# A nanobody at the strand edge of a Halorubellus protein

A leucine on an exposed strand edge distinguished this site, offering both its backbone and its side chain to a binder. It belonged to the target, a halobacterial output domain-containing protein from Halorubellus, possibly represented here by one domain. All structures and outcomes were computed, and none was confirmed by experiment.

Target sequence: MNAPSFEPTFDADDGRYHLECSWDGRDQPGLVVIQAVADVLGRDPLDLEPLQATVDVDALTKLLTRHETPSLLVTFEYADATVTIDRSGSVTIDPD

Starting nanobody sequence: QVQLQESGGGLVQAGGSLRLSCAASGSISSDDAMGWYRQAPGKQRELVAAISSGRVLIYANSVKGRFTISRDNAANTVYLQMNSLKPEDTAVYYCNVDDDVFLEGENSYWGQGTQVTVSS

This is the structural model for those sequences.
């Protein structure tokens, strides 16, 4: 099985890393968060703490993918980074 | 049993600021989320912002960059700093405690609400 490749892009104006995804059934928010944070930090995804220990991944996925809910912005710390994610597919990573 | 006391609502001109406070009495867990919902006339109640003790933050995109939620865990108090207020922010704002920040909890407590009115 091919692992998705999520490579955030550094933005010098805000000093953060950004990625655009699509939650339309193909990109899974939990997987995106783990792989994007690992990429930004230069670490193996298997070496990061479980995301489920930080956030309820199923609940986060519902919040981001429900088609009739208002647009929400969710921010949390995971591993050594601050993650911001919304239902438009925008993911922002700010390493500690 | 949790009781919630809101304060800080009022009338303000567009572009102005207000700070809402909500103190919880009774026992709340460190894992409980505190937050703010609002309801405008003829509309459904909507989440504005929520914060857990574990530093998960949620904002409605409509308030991004204008509202800041914060929490004093020692005082069991949540705050909503509302800047750059617009007439469409006019609503009754309700304080909420939920045992899950993603609104999947089994118990939810509500304040009586505080009116925020933003005039043009």
């Amino acid at each position: 099985m091919n692992a998705p490749s999520f490579e955030p892009t550094f933005d010098a104006d805000d000093g953060r890393y950004h990625l655009e995804c699509s939650w339309d059934g193909r990109d899974q928010p939990g997987l995106v968060v783990i792989q994007a944070v690992a990429d930004v930090l230069g670490r193996d995804p298997l070496d990061l703490e479980p995301l489920q220990a930080t956030v309820d991944v199923d609940a986060l996925t519902k919040l981001l993918t429900r088609h009739e809910t208002p647009s929400l912005l969710v921010t949390f710390e995971y591993a050594d980074a601050t993650v911001t994610i919304d239902r438009s597919g925008s993911v922002t990573i700010d390493p500690d | 049993q949790v009781q919630l006391q809101e304060s800080g609502g009022g009338l303000v001109q567009a572009g102005g600021s207000l700070r809402l406070s909500c103190a919880a009495s009774g026992s709340i867990s460190s894992d409980d989320a505190m937050g703010w919902y609002r309801q405008a006339p003829g509309k459904q109640r909507e989440l504005v912002a929520a914060i857990s003790s574990g530093r998960v933050l949620i904002y409605a995109n409509s308030v991004k960059g204008r509202f800041t939620i914060s929490r004093d865990n020692a005082a069991n108090t949540v705050y909503l700093q509302m800047n750059s207020l617009k007439p469409e922010d006019t609503a009754v704002y309700y304080c909420n405690v939920d045992d899950d920040v993603f609104l999947e909890g089994e118990n939810s407590y509500w304040g009586q609400g505080t009116q925020v009115t933003v005039s043009s």

Numbering ran sequentially along each chain. The binder's Leu57 and Tyr59, in CDR2, made backbone hydrogen bonds with the target's Thr75 and Leu73, and framework Asn61 extended the pairing to target Ser71. In CDR3, Phe102 rested against the target's Asp56, Ala59, Leu60 and Leu63. Each variant was made from, and compared with, the best design so far, the incumbent.

## The paired strand and neighboring helix

With Y59I and F102Y, the binder was predicted to bind far less tightly. No reliable pose emerged. Isoleucine removed a ring from the pairing strand, while tyrosine added a hydroxyl at a largely nonpolar patch, and either could have been responsible.

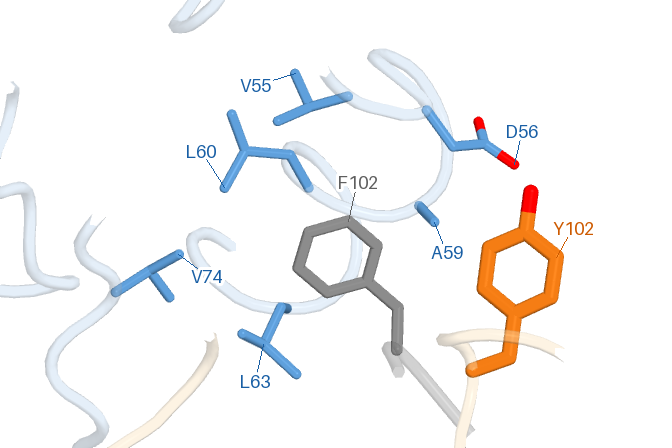
F102Y, overlaid on the earlier pose near target Ala59, Leu60 and Leu63, with the old side chain gray, the new orange and target residues blue. Throughout, dashed lines are the polar contacts of just the one model drawn; the text follows the consensus of the predictions, so the two can differ.

The computed verdict on I58M with Y59M was strongly destabilizing for binding. The pose was again uncertain. Binder Ile58 had packed against target Leu72 and Val74, and two flexible methionines may have supported the strand poorly.

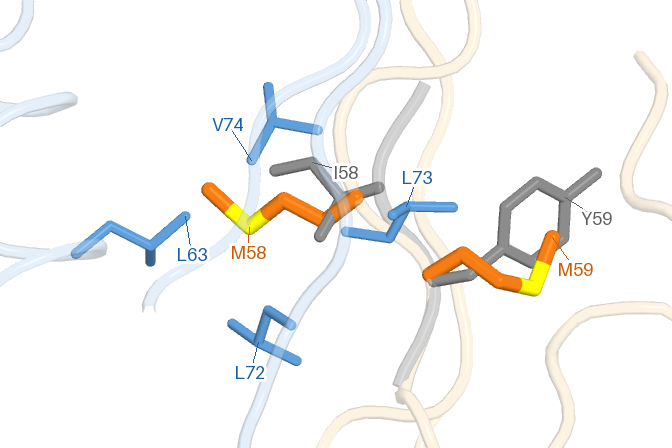
I58M and Y59M, overlaid on the earlier pose near target Leu72, Leu73 and Val74.

Computationally, the variant carrying R55Y and F102I compared unfavorably with the incumbent. Binder position 55, in CDR2, only grazed the target before and after. Ile102 kept target Ala59 and Leu63 but lost Asp56 and Leu60, suggesting that it covered the patch less fully.

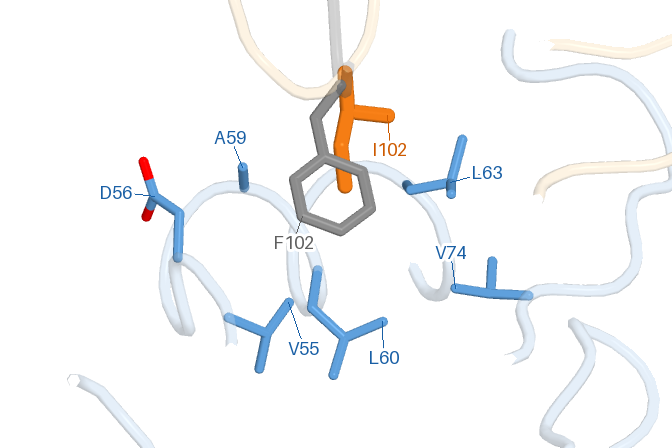
F102I beside target Asp56, Ala59, Leu60 and Leu63.

The predicted binding call for G54R with Y59F was a gain, and this variant became the incumbent. In CDR2, Gly54 had made no steady contact, whereas Arg54 hydrogen-bonded to the backbone of target Ala53. Phe59 preserved the bond to target Leu73, and shedding the hydroxyl may have suited that nonpolar neighbor.

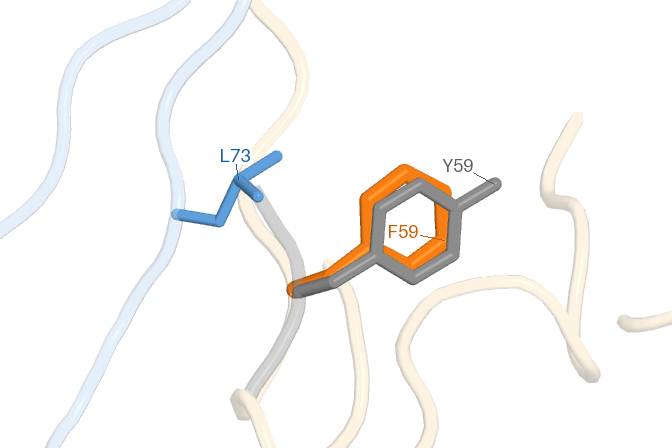
Y59F beside target Leu73.

With R55P and F102E, the modelled association improved, and both replacements were carried forward. Glu102 still packed against target Ala59 and Leu63, giving up Val55 and Leu60 but forming a salt bridge with Lys62. Pro55 remained peripheral, though it may have stiffened the loop. Packing on target Leu72 passed from framework Leu47 to Asn61.

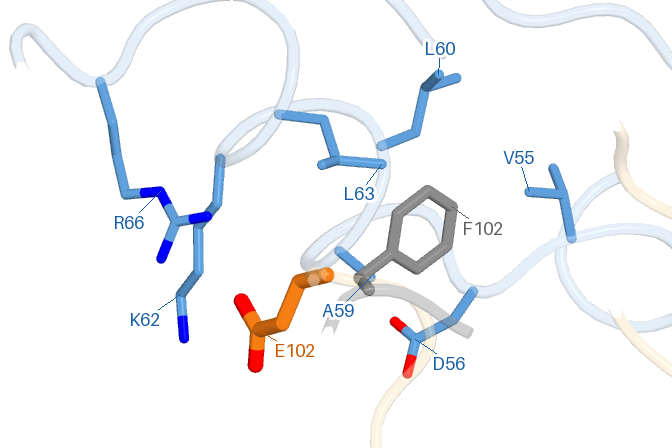
F102E beside target Ala59, Lys62 and Leu63.

## CDR2 along the target's strand

With P55Q and I58L, the binder was expected to bind less tightly. Gln55 remained marginal, while Leu58 held target Val74 but lost Leu72. Binder Asn61 also lost Leu72 and a hydrogen bond to Ser71, so moving the side chain's branch point may have loosened the strand.

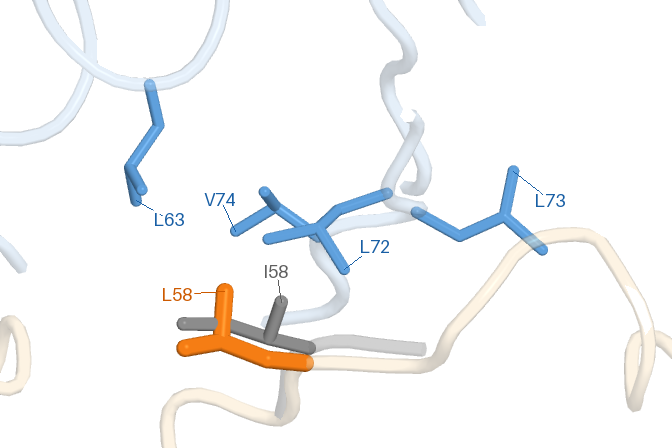
I58L beside target Leu72 and Val74.

P55S with L57D was judged strongly destabilizing in the prediction. Ser55 hardly reached the target, and Asp57 kept the backbone bond to target Thr75. The contacts did not explain the loss, although aspartate generally favors strands less than leucine does.

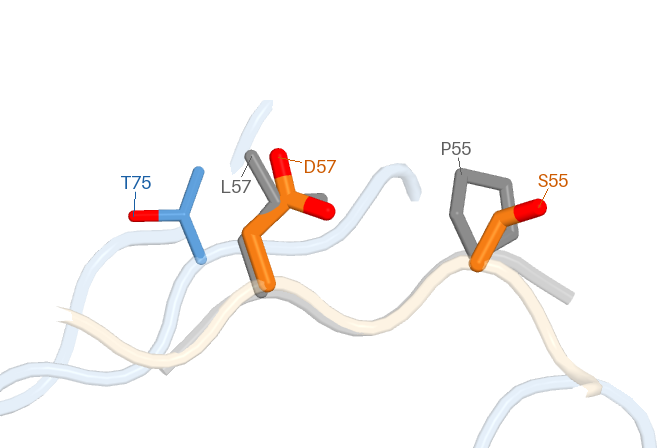
L57D and P55S beside target Thr75.

The variant carrying R54P and I58V fell behind the incumbent in computed binding. Arg54 had only brushed the target in the incumbent, whereas Pro54 packed against target Thr54. The smaller Val58 retained target Leu72 and Val74. Although binder Asn61 lost Leu72, other packing appeared, leaving the cause unclear.

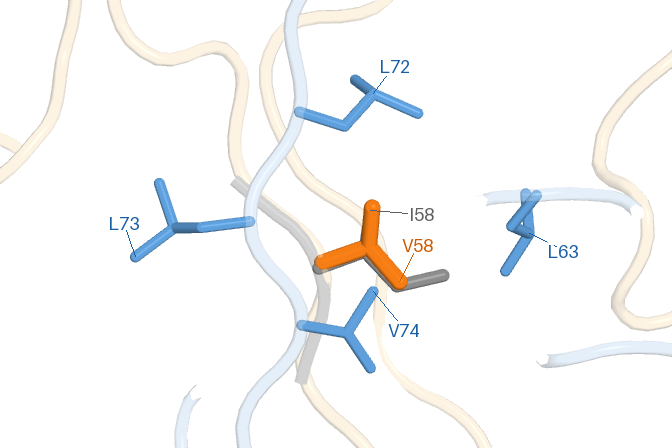
I58V beside target Leu72 and Val74.

For R54W with I58T, the prediction was a large loss. The variant had no dependable pose. Threonine introduced a hydroxyl where isoleucine had met nonpolar side chains, and tryptophan added bulk near the target's Gln52 to Val55.

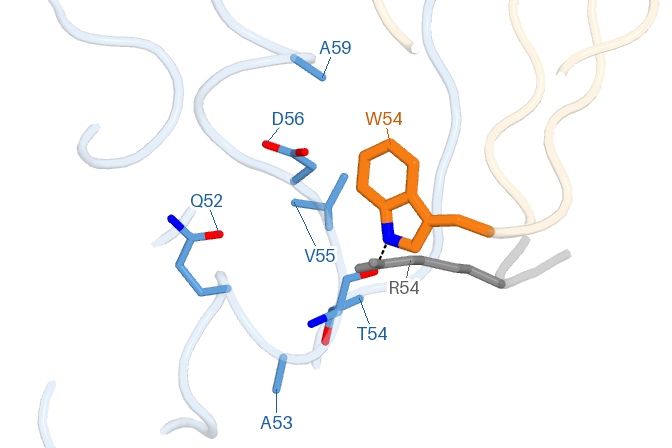
R54W near target Gln52, Ala53, Thr54 and Val55.

With V56G and L57F, the predicted association deteriorated sharply. The complex could not be modelled with confidence. Glycine removed the CDR2 side chain that had packed on target Val55, and probably made the loop more flexible next to the bulkier Phe57.

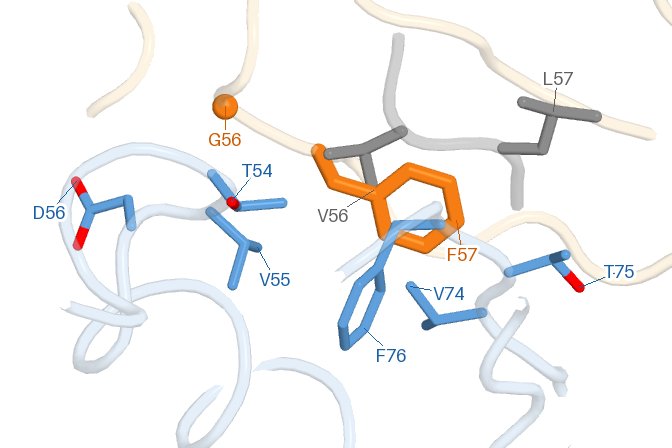
L57F and V56G, overlaid on the earlier pose near target Val55 and Thr75.

With V56P and F59I, the modelled binder held the target far less tightly. Pro56 traded target Val55 for Leu60, Val74 and Phe76, while Ile59 kept the backbone bond to Leu73 but lost the ring's packing against it. Binder Ile58 left Val74, and Asn61 lost contacts with Ser71. New contacts apparently did not compensate for a disturbed strand.

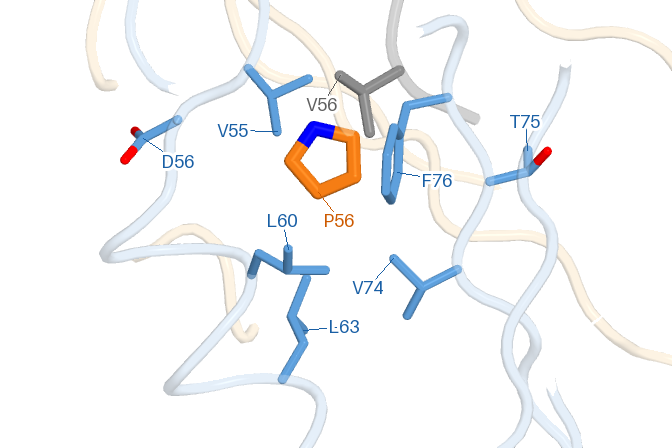
V56P beside target Val55, Leu60, Val74 and Phe76.

The computed verdict on V56A with F59N was strongly destabilizing. Ala56 no longer packed on target Val55, and Asn59 kept its backbone bond to Leu73 without packing against it. Both replacements removed nonpolar surface, a plausible cost, and binder Asn61 lost a hydrogen bond to Ser71.

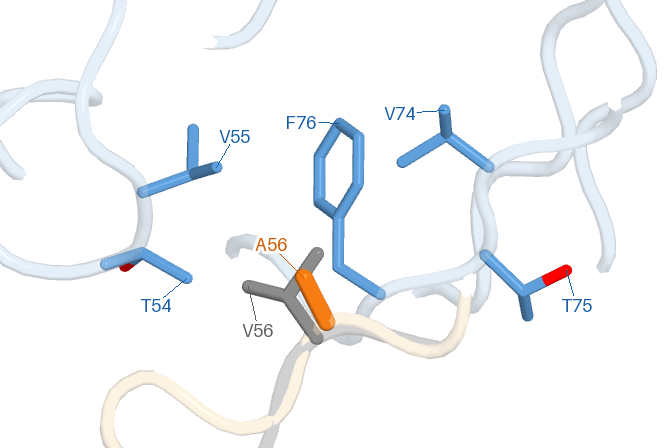
V56A near target Val55, Val74 and Phe76.

Computationally, the variant carrying L57A and F59W bound much less favorably than the incumbent. Both backbone bonds survived, and Trp59 still packed on target Leu73. The contacts gave no clear reason, though alanine may have supported the strand poorly or the larger ring fitted awkwardly.

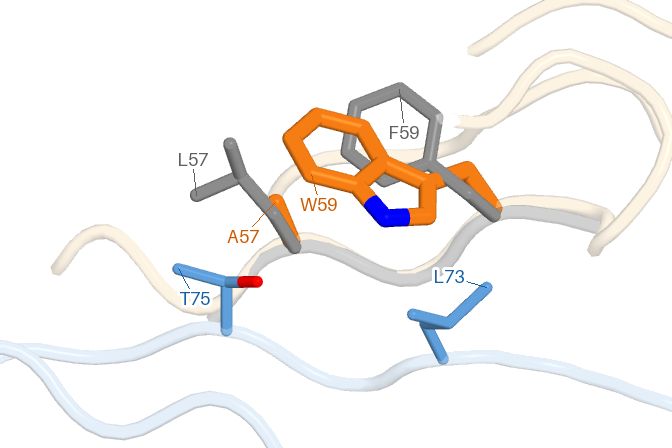
F59W and L57A beside target Leu73 and Thr75.

## CDR3 and CDR2 across the site

The predicted call for R54N with V101K was a loss. Asn54 gained hydrogen bonds to the backbone of target Thr54 and Glu77, while Lys101, in CDR3, skimmed the surface as valine had. The added bonds evidently did not ensure a better interface.

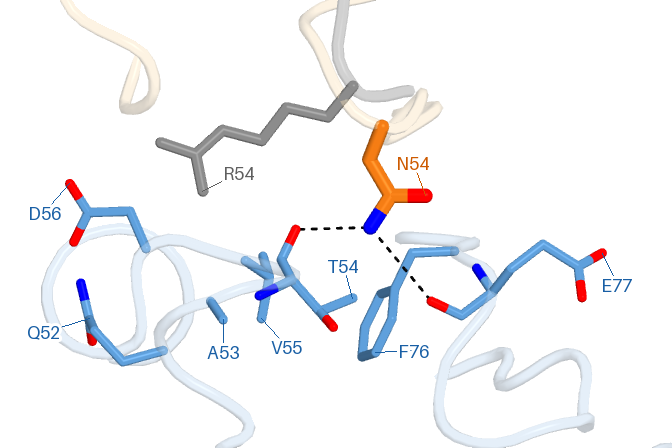
R54N beside target Thr54 and Glu77.

With L57D and E102D, the modelled association deteriorated greatly. No trustworthy pose was found. The shorter Asp102 may have struggled to reach target Lys62, but Asp57 had already accompanied a large loss.

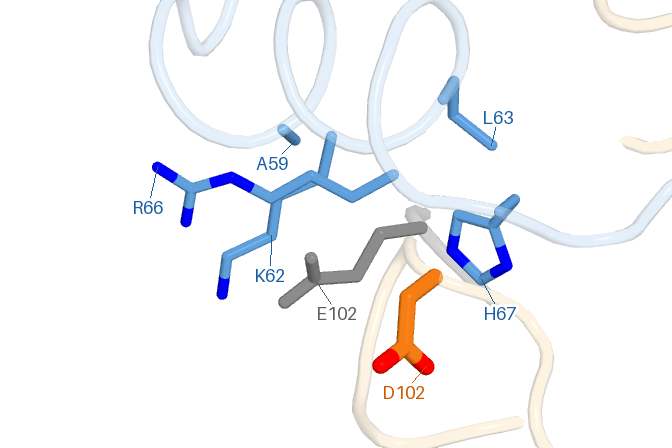
E102D near target Ala59, Lys62 and Leu63.

With R54V and F59Y, the binder was predicted to bind much less tightly. Val54 packed on target Thr54, while the restored Tyr59 kept its backbone bond to Leu73 but lost the packing. A salt bridge from binder Glu104 to target Arg66 also disappeared. The result was consistent with a preference for Arg54, Phe59 or both.

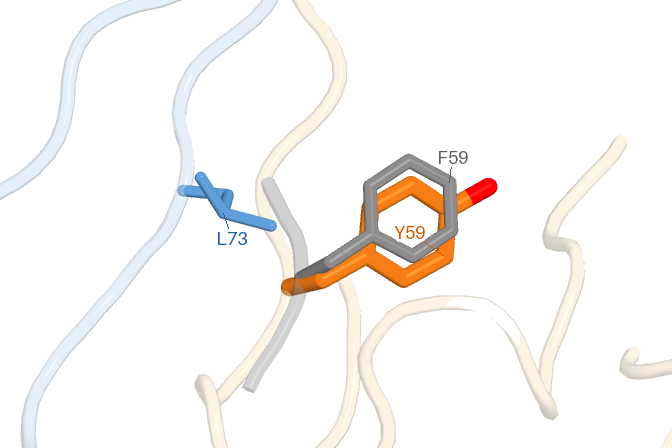
F59Y beside target Leu73.

L57I with V101T was computed to be strongly destabilizing. Ile57 kept the bond to target Thr75, while Thr101 made no steady contact. Binder Phe59 lost its packing on Leu73 and Glu102 its bridge to Lys62, suggesting that these modest replacements unsettled their neighbors.

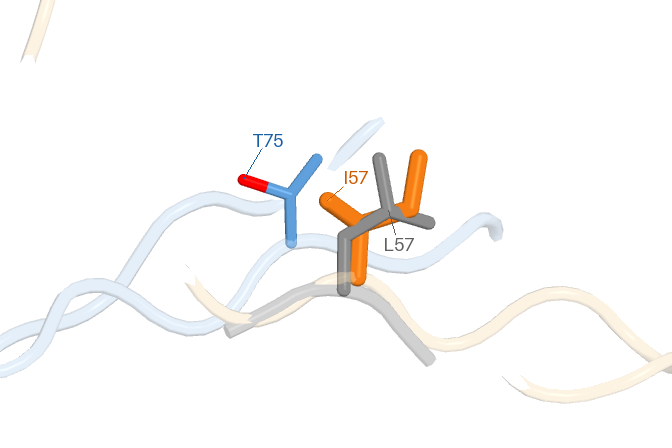
L57I beside target Thr75.

Computationally, the variant carrying D100E and E102L bound more favorably and replaced the incumbent. CDR3 position 100 made no steady contact with either side chain. Leu102 gave up target Ala59 and the Lys62 salt bridge, retained Leu63 and reached Pro70. The bridge from binder Glu104 to Arg66 was also lost, so better nonpolar packing may have outweighed both charge pairs.

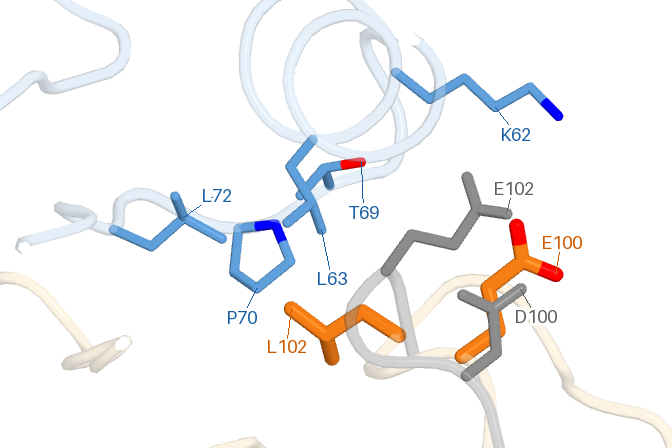
E102L and D100E, with the old binder overlaid on the new pose, near target Lys62, Leu63 and Pro70.

## The interface as a whole

That variant was the best overall, with a confidently modelled interface and far better predicted binding than the start. It carried G54R, R55P, Y59F, D100E and F102L.

Final sequence: QVQLQESGGGLVQAGGSLRLSCAASGSISSDDAMGWYRQAPGKQRELVAAISSRPVLIFANSVKGRFTISRDNAANTVYLQMNSLKPEDTAVYYCNVDDEVLLEGENSYWGQGTQVTVSS

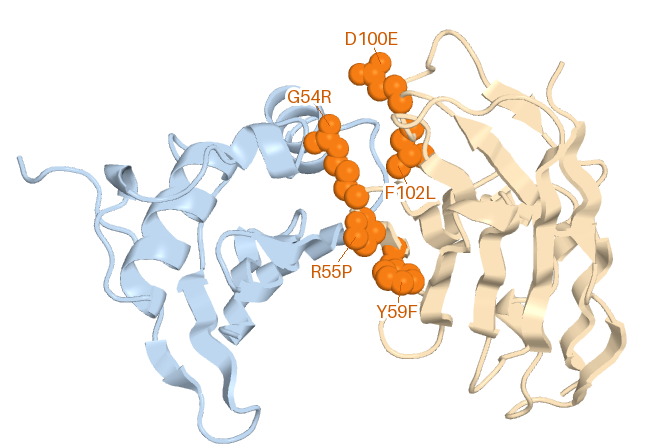
The final complex, with the target pale blue, the binder pale orange and side chains differing from the start as orange spheres.

Because replacements came in pairs, individual preferences remained inferences. The predictions favored a binder strand whose Leu57, Phe59 and Asn61 paired with the backbone of target Thr75, Leu73 and Ser71. Nonpolar side chains completed the fit: binder Val56 against target Val55 and Phe76, Ile58 against Leu72 and Val74, and the Phe59 ring against Leu73, which framework Lys64 also touched. At the rim, they favored Arg54, which could reach the target's Ala53 backbone, and accommodated Pro55.

In CDR3, the predictions favored Leu102 against target Leu63 and Pro70, with glutamate a workable alternative, while binder Leu103 covered Ala59, Lys62 and Arg66. They argued against shrinking Val56 or making it proline, putting polar side chains at binder positions 57 to 59, and assuming that similar residues were interchangeable. Every variant that replaced Val56, Leu57 or Ile58 lost predicted binding, even when the backbone bonds at positions 57 and 59 survived.